# Antibody recognition of a Hymenobacter T9SS type A sorting domain-containing protein

A surface that mixes charged, polar and hydrophobic groups asks a binder to cover the nonpolar side chains while finding partners for any polar groups it buries. The site on this T9SS type A sorting domain-containing protein from Hymenobacter poses that problem, with arginine, phenylalanine and leucine on its strands and a glutamine-bearing loop alongside.

Target sequence: MALDSVSVYPNPAHIRATVAVPAVVGTTRATITLFDAQGTVVFEQPVSLLAGGSTAEVPLLGRAPGLYRVQVVAGGQRVARTLRVE

Starting antibody Fv: VH: QVQLVQSGGGVVQPRRSLRLSCAASGFTFSKTAMHWVRQAPGKGLEWVAVIAVPGGNKYYADSVKGRFTVSRDNSKNTLYLQMNSLRAEDTSVYYCARVNPDSKDGRDPFDMLDTWGQGTLVTVSS VL: QPVLTQPPSASGSPGQRVTISCSGSSSNVDIDFINWYQQLPGTAPKLLIYSNDERPSGVPDRFSGSKSGTSASLAISGLQSEDEAVYYCAALDNGIGFGVVFGGGTKLTVL

In silico complex, binder last:
Amino acid sequence: MALDSVSVYPNPAHIRATVAVPAVVGTTRATITLFDAQGTVVFEQPVSLLAGGSTAEVPLLGRAPGLYRVQVVAGGQRVARTLRVE
Amino acid sequence: QVQLVQSGGGVVQPRRSLRLSCAASGFTFSKTAMHWVRQAPGKGLEWVAVIAVPGGNKYYADSVKGRFTVSRDNSKNTLYLQMNSLRAEDTSVYYCARVNPDSKDGRDPFDMLDTWGQGTLVTVSS
Amino acid sequence: QPVLTQPPSASGSPGQRVTISCSGSSSNVDIDFINWYQQLPGTAPKLLIYSNDERPSGVPDRFSGSKSGTSASLAISGLQSEDEAVYYCAALDNGIGFGVVFGGGTKLTVL
């Protein structure tokens, strides 16, 4: 799956995290969604995908410490990563 | 005391439908993500579905996608699994389970299934 | 497709220590947060360990969990006959938002 190389760093994170999204053939947009531990959406951002891949930042300042889930959706594909916020 | 009480199981013919219920008590159901997990006779656990908070985010195993629908009625503290187009391979004990809403130190793992219902047997047989 | 691999069986004598392994790929499952479930015969699963090494209230301290790299372990010390059960590891599926992957289960026999 093209999105298998999605990474989120640093992890744990304090103020922000970076989401690296690979190029997805035939797709120019992705959506990054941050969920809390019960599945509530707390942040969502569209991202333009470039031919070499893209990065986006997820703001974490002021969010409660705990486990969050970062989801990336692009071209009908979906992946998720656990992000610890400190 | 936290409790999940299941109902709605039974014997059903292939291609028919069945709805399972899971009644919750002893916790704030509306703030709690819920899972369905099944176990075929003599086999291991297989995750089926999750419904998150407030109830708009639903995810399904590939084996049931398009056939099963998870839902919740927060006013009745009840979780449902609507199972359509049933197949013999859907024969299992079905468990509901909750994600722990009361984490230590403000942390919950997404799959900390701390309370399970007693299980409901569904048998799909012609 | 995501897989958590466990040995199908394990055994030990009363009073001994037994370990049960669980391994998976970090690209397919969230190996950073492994849970363990105990299923006694004829009963629903019970949460035994969460987040690799945390015990819920009521779980004896002779049950412990650990993780090293992409591998997790459940250890049972002071083995008792009532520990005879199937043990499952579990983790989040990285291809489904809140999907759960269970290991195949390890049947523990107390000799």

All structures and binding effects described here are computed predictions, not measurements. Numbering is sequential along each chain; antibody residues are marked heavy or light, and unmarked residues belong to the target. Each candidate is made from, and compared with, the best design so far, called the parent sequence.

1. Light D30H/F98Q replaces an aspartate that forms a salt bridge with R69 and a hydrogen bond with T82, and a phenylalanine lying against F35, G39 and R69. The prediction is far worse than for the parent sequence, which stands. No reliable binding geometry emerges, and either replacement could be responsible.

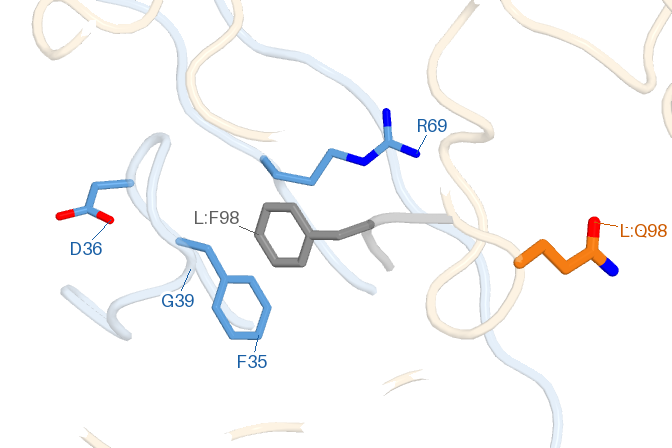
Light F98Q is overlaid on the parent pose near target F35, D36, G39 and R69, with the old side chain gray, the new one orange and target residues blue. Throughout, dashed lines are the polar contacts of just the one model drawn; only those that persist from model to model count as bonds in the text.

2. Light F98G alone removes the ring that meets F35, G39 and R69. Predicted binding strength is far lower than for the parent sequence, which is kept. The complex cannot be placed with confidence. The ring probably supplies important packing, although glycine may also loosen its loop, CDR-L3.

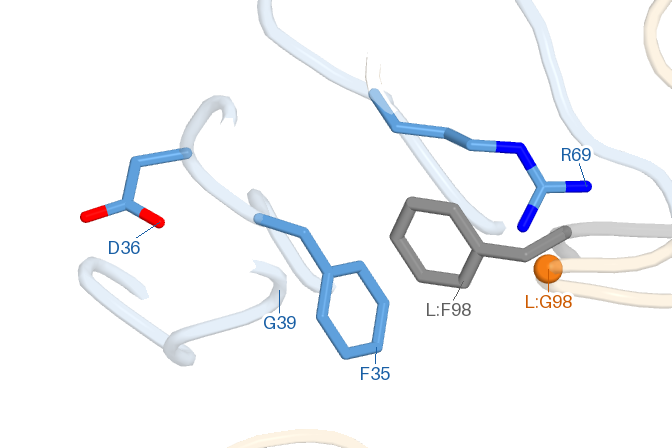
Light F98G is shown with target F35, D36, G39 and R69.

3. Light D30Y/N94Y changes the aspartate contacting R69 and T82, and an asparagine that hydrogen-bonds to R69 and pairs backbones with A80. Modelled affinity comes out far behind the parent sequence, and the pair is dropped. The pose is uncertain; bulky rings may fit poorly where short polar groups meet R69.

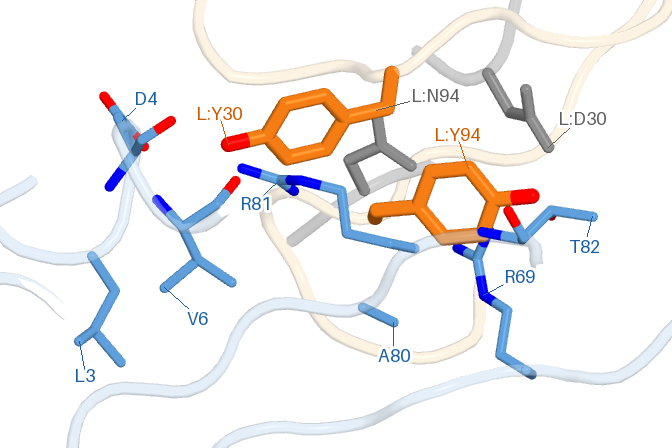
Light D30Y/N94Y is overlaid on the parent pose near target D4, R69, A80 and T82.

4. Heavy K31A/R107Q accompanies light N94M. The lysine grazes Q38, the arginine has no stable contact, and the asparagine bonds to R69 and A80. Against the parent sequence, the computed result is far worse, and nothing is retained. No dependable pose results. Methionine cannot reproduce the side-chain bond to R69, a plausible cause that is not isolated here.

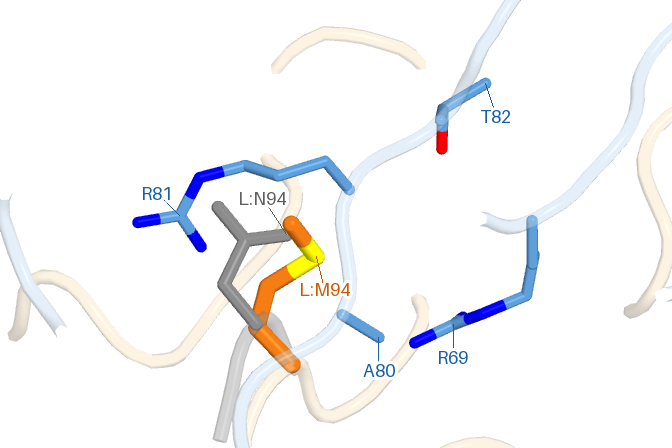
Light N94M is shown with target R69, A80, R81 and T82.

5. Heavy P101H with light L92T/D93Y alters a proline bordering Q38, a leucine resting on R69 and an aspartate whose backbone bonds to R69. Expected binding strength is far below that of the parent sequence, which stays. The geometry is unresolved, but disturbed loop shape or reduced packing around R69 could contribute.

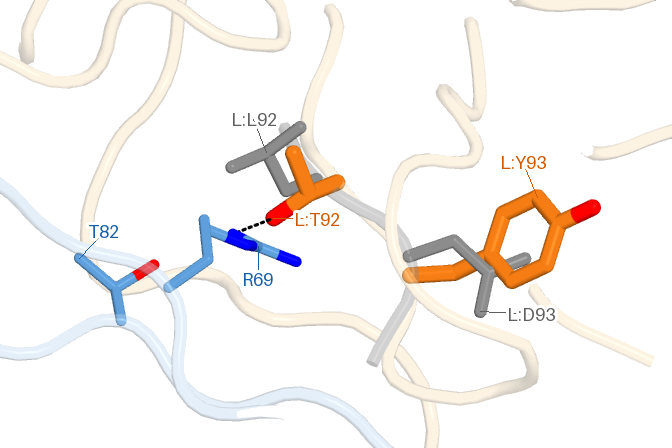
Light L92T/D93Y is shown with target R69 and T82.

6. Heavy F110W enlarges a CDR-H3 ring that contacts D36, A37, Y68 and R69. Predicted affinity falls behind the parent sequence, so phenylalanine remains. The new contacts cannot be assigned reliably, though the indole may be too large for this space.

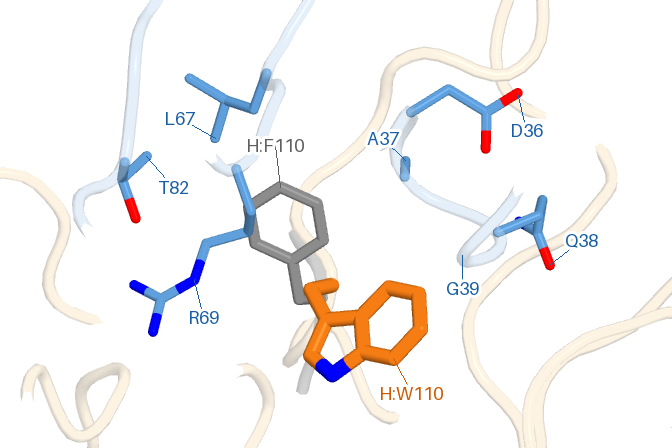
Heavy F110W is shown with target D36, A37, L67 and R69.

7. Light I96L/G97P changes neighbours in CDR-L3: the isoleucine brushes R69, and the glycine backbone hydrogen-bonds to it. The prediction is far better, and this candidate becomes the parent sequence. Both backbones now bond to R69, and the proline rests against F35. Proline may hold the loop in a suitable shape, although the two replacements are not separated. The gain comes despite loss of the light D30 salt bridge to R69 and the heavy Y59 hydrogen bond to Q71.

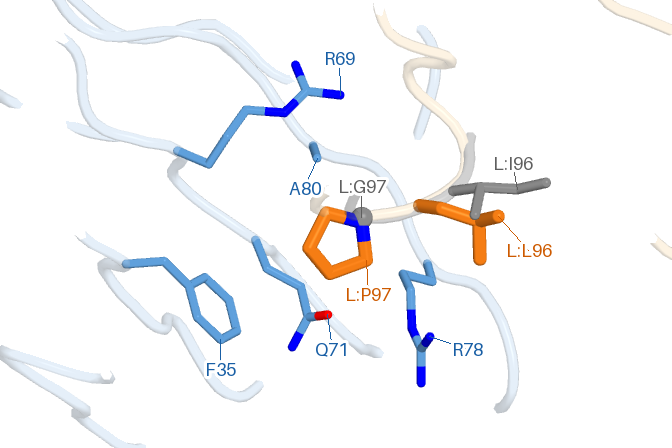
Light I96L/G97P is shown with target F35, R69, Q71, R78 and A80.

8. Heavy Y59R with light D30Y replaces a tyrosine now skirting F35, Q71 and R78, and the aspartate still bonded to T82. Modelled binding strength is far lower than for the parent sequence, and both are discarded. No trustworthy pose is found. Repulsion from R78 or crowding near T82 could explain the decline.

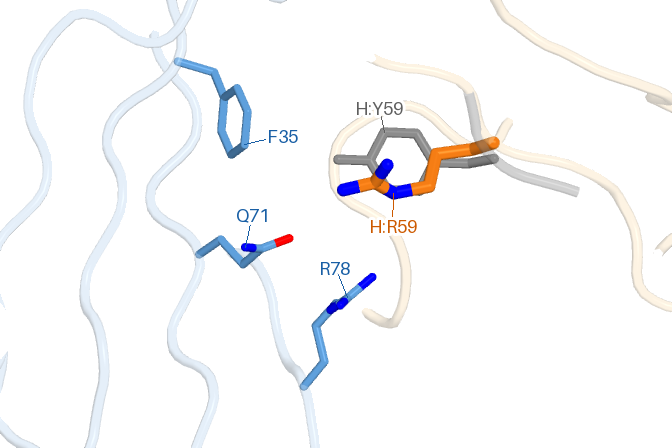
Heavy Y59R is shown with target F35, Q71 and R78.

9. Heavy N100L with light L92Q changes an asparagine whose backbone bonds to Q38 and the leucine against R69. Computed affinity comes out far behind the parent sequence, which is retained. Light Q92 still meets R69, but heavy L100 only grazes Q38, and heavy F110 loses its packing with Y68. These losses suggest a shift in CDR-H3, without excluding a cost from the light replacement.

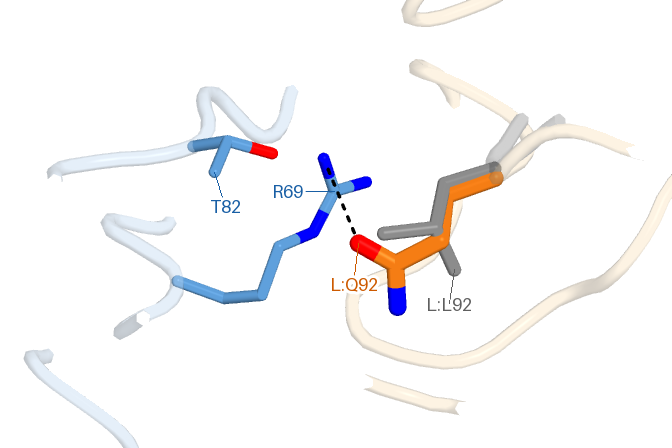
Light L92Q is shown with target R69 and T82.

10. Heavy A33G/G106M accompanies light P97S. The alanine backbone bonds to Q38, the glycine skims P65, G66, L67 and R84, and the proline engages F35 and R69. The predicted outcome is far worse than for the parent sequence, and none is kept. Placement is uncertain; serine and glycine may add flexibility where a defined backbone is useful.

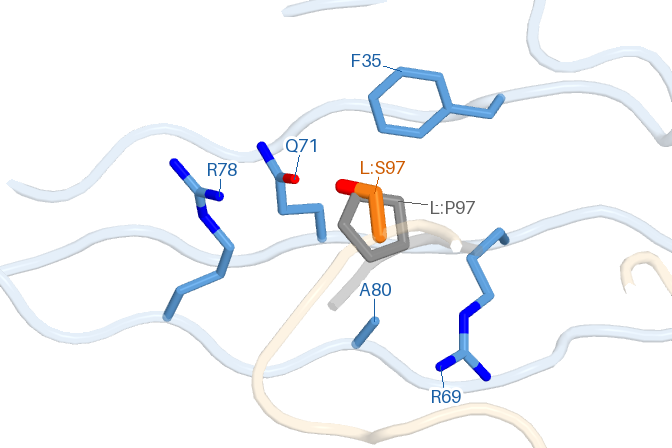
Light P97S is shown with target F35, R69 and Q71.

11. Light F33T removes a CDR-L1 ring lying on L67 and T82. Predicted binding strength seems about level with the parent sequence, which is unchanged. Threonine keeps only a faint contact with L67, suggesting that aromatic packing here is dispensable.

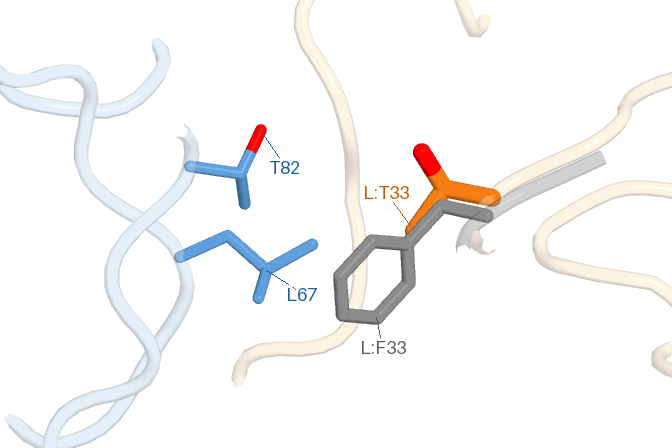
Light F33T is shown with target L67 and T82.

12. Heavy F110I puts a branched aliphatic group in place of the ring contacting D36, A37, L67, Y68 and R69. Modelled affinity comes out ahead, and the replacement enters the parent sequence. Isoleucine keeps all these packing partners except D36. Together with the tryptophan result, this suggests that a compact hydrophobic group fits best.

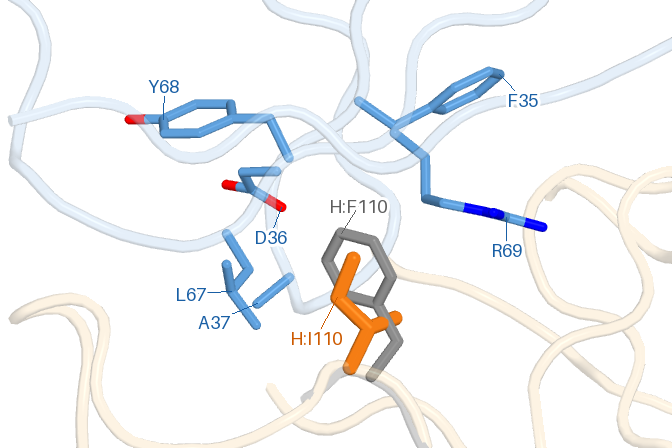
Heavy F110I is shown with target D36, A37, L67, Y68 and R69.

13. Heavy N57W/D108W with light G95A alters marginal contacts: the asparagine with F35, G39 and V41, the aspartate with L67, and the glycine with R78. The computed result is worse than for the parent sequence, which stands. Heavy W57 lies against V41, while heavy W108 brushes A37 and light A95 brushes R78. These contacts do not explain the loss.

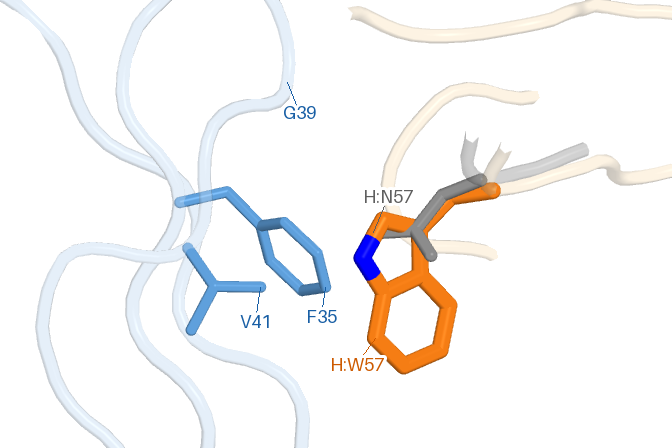
Heavy N57W is shown with target F35, G39 and V41.

14. Light F98Y adds a hydroxyl to the ring against F35, G39 and R69. Expected binding strength is lower than for the parent sequence, so phenylalanine stays. Tyrosine contacts F35, A37, Q38 and G39 and hydrogen-bonds to the G39 backbone, but its packing with R69 is gone. The new bond may not repay that loss and the cost of desolvating the hydroxyl.

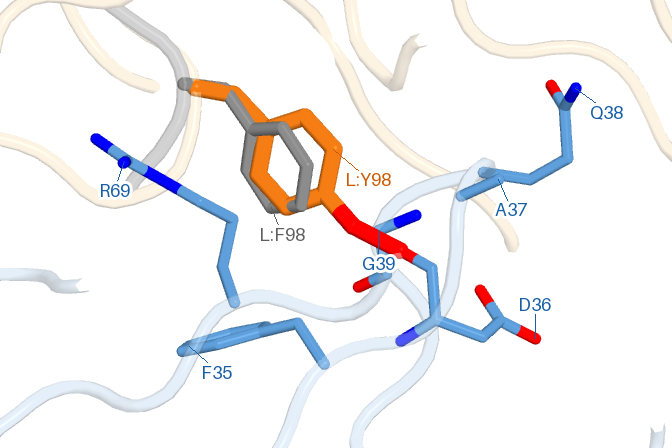
Light F98Y is shown with target F35, A37, Q38, G39 and R69.

15. Heavy P54A replaces a CDR-H2 proline with no persistent target contact. Predicted affinity comes out roughly even with the parent sequence, which is kept. Alanine likewise makes no lasting contact, so the loop apparently tolerates either residue.

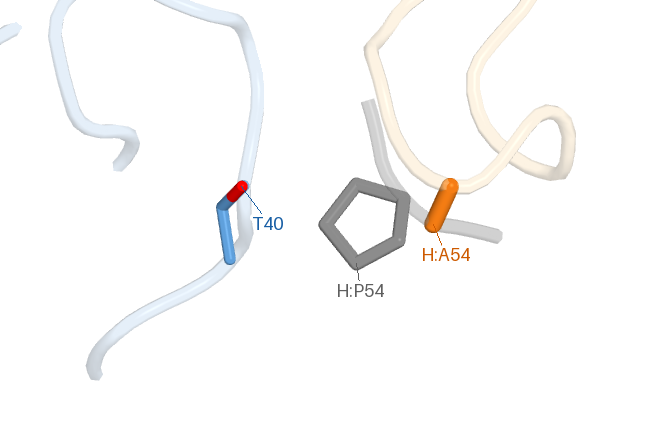
Heavy P54A is shown with target T40.

16. Heavy Y59L replaces a tyrosine that now leans on R78. The prediction is about equivalent to that for the parent sequence, and tyrosine is retained. Leucine scarcely reaches R78, implying that this packing contributes little.

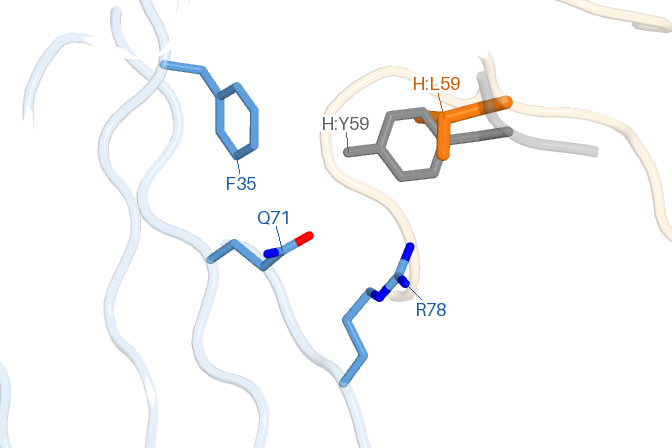
Heavy Y59L is shown with target F35, Q71 and R78.

17. Heavy G106N/M112P accompanies light F33Y. The glycine skims P65, G66 and L67, the methionine has no stable contact, and the phenylalanine covers L67 and T82. Computed binding strength is higher, making this the parent sequence. Light Y33 keeps the ring's contacts, heavy N106 grazes P65, and heavy P112 remains without a regular partner. Heavy A33 loses its bond and packing with Q38, and heavy A52 its packing with G39. The contacts do not account for the gain; a change in CDR-H3 shape is one possibility.

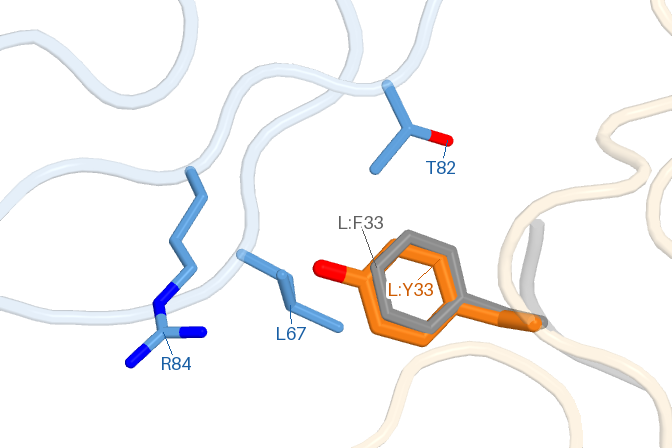
Light F33Y is shown with target L67, T82 and R84.

18. Heavy I110T with light L96N/F98D changes the isoleucine against A37, L67 and R69, the leucine whose backbone bonds to R69, and the ring against F35, G39 and R69. Modelled affinity falls far behind the parent sequence, and the candidate is dropped. No credible pose emerges. A possible charge pair with R69 seemingly cannot make up for the hydrophobic surface removed.

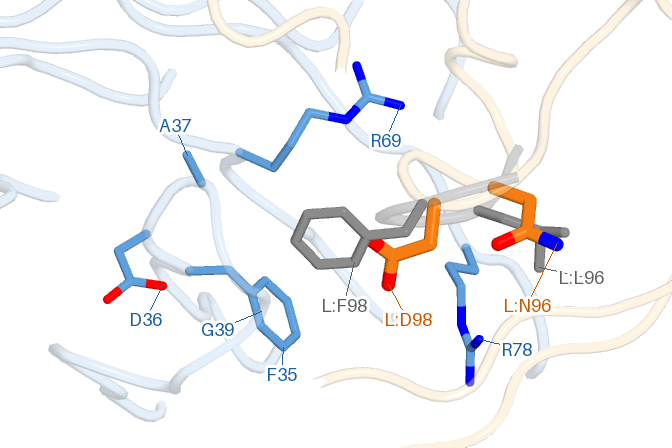
Light L96N/F98D is overlaid on the parent pose near target F35, G39, R69 and R78.

The best design is candidate 17, which carries heavy G106N/F110I/M112P and light F33Y/I96L/G97P. It is predicted to bind far better than the starting antibody, and its interface is modelled with confidence.

Final sequence: VH: QVQLVQSGGGVVQPRRSLRLSCAASGFTFSKTAMHWVRQAPGKGLEWVAVIAVPGGNKYYADSVKGRFTVSRDNSKNTLYLQMNSLRAEDTSVYYCARVNPDSKDNRDPIDPLDTWGQGTLVTVSS VL: QPVLTQPPSASGSPGQRVTISCSGSSSNVDIDYINWYQQLPGTAPKLLIYSNDERPSGVPDRFSGSKSGTSASLAISGLQSEDEAVYYCAALDNGLPFGVVFGGGTKLTVL

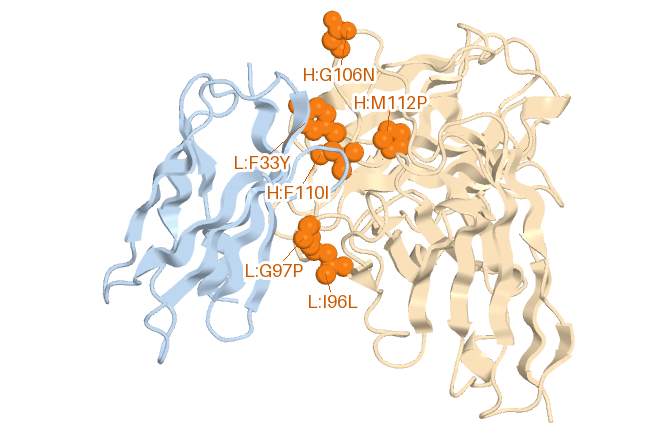
The final complex is shown with the target pale blue, the binder pale orange and side chains that differ from the start as orange spheres.

The predictions favor a binder that surrounds target R69 with hydrogen-bond acceptors and nonpolar packing; a salt bridge to it appears unnecessary. The backbones of light D93, L96 and P97 bond to this arginine, as does light N94, which also pairs with the A80 backbone. Light L92, light F98 and heavy I110 supply the packing. The clearest preferences are phenylalanine at light 98, the leucine–proline pair at light 96 and 97 beside F35, and a compact hydrophobic residue at heavy 110 against A37 and L67.

Around this centre, the favored design holds the target loop through hydrogen bonds from heavy V53 and D108 to Q38 and from heavy N57 to G39, while light D30 bonds to T82. Light 33, heavy 54 and heavy 59 each tolerate a smaller side chain. The predictions disfavor tryptophan at heavy 110 and removal or hydroxylation of the light F98 ring. They also suggest keeping short polar residues at light 30 and 94 and leucine at light 92, although that evidence comes only from combined replacements.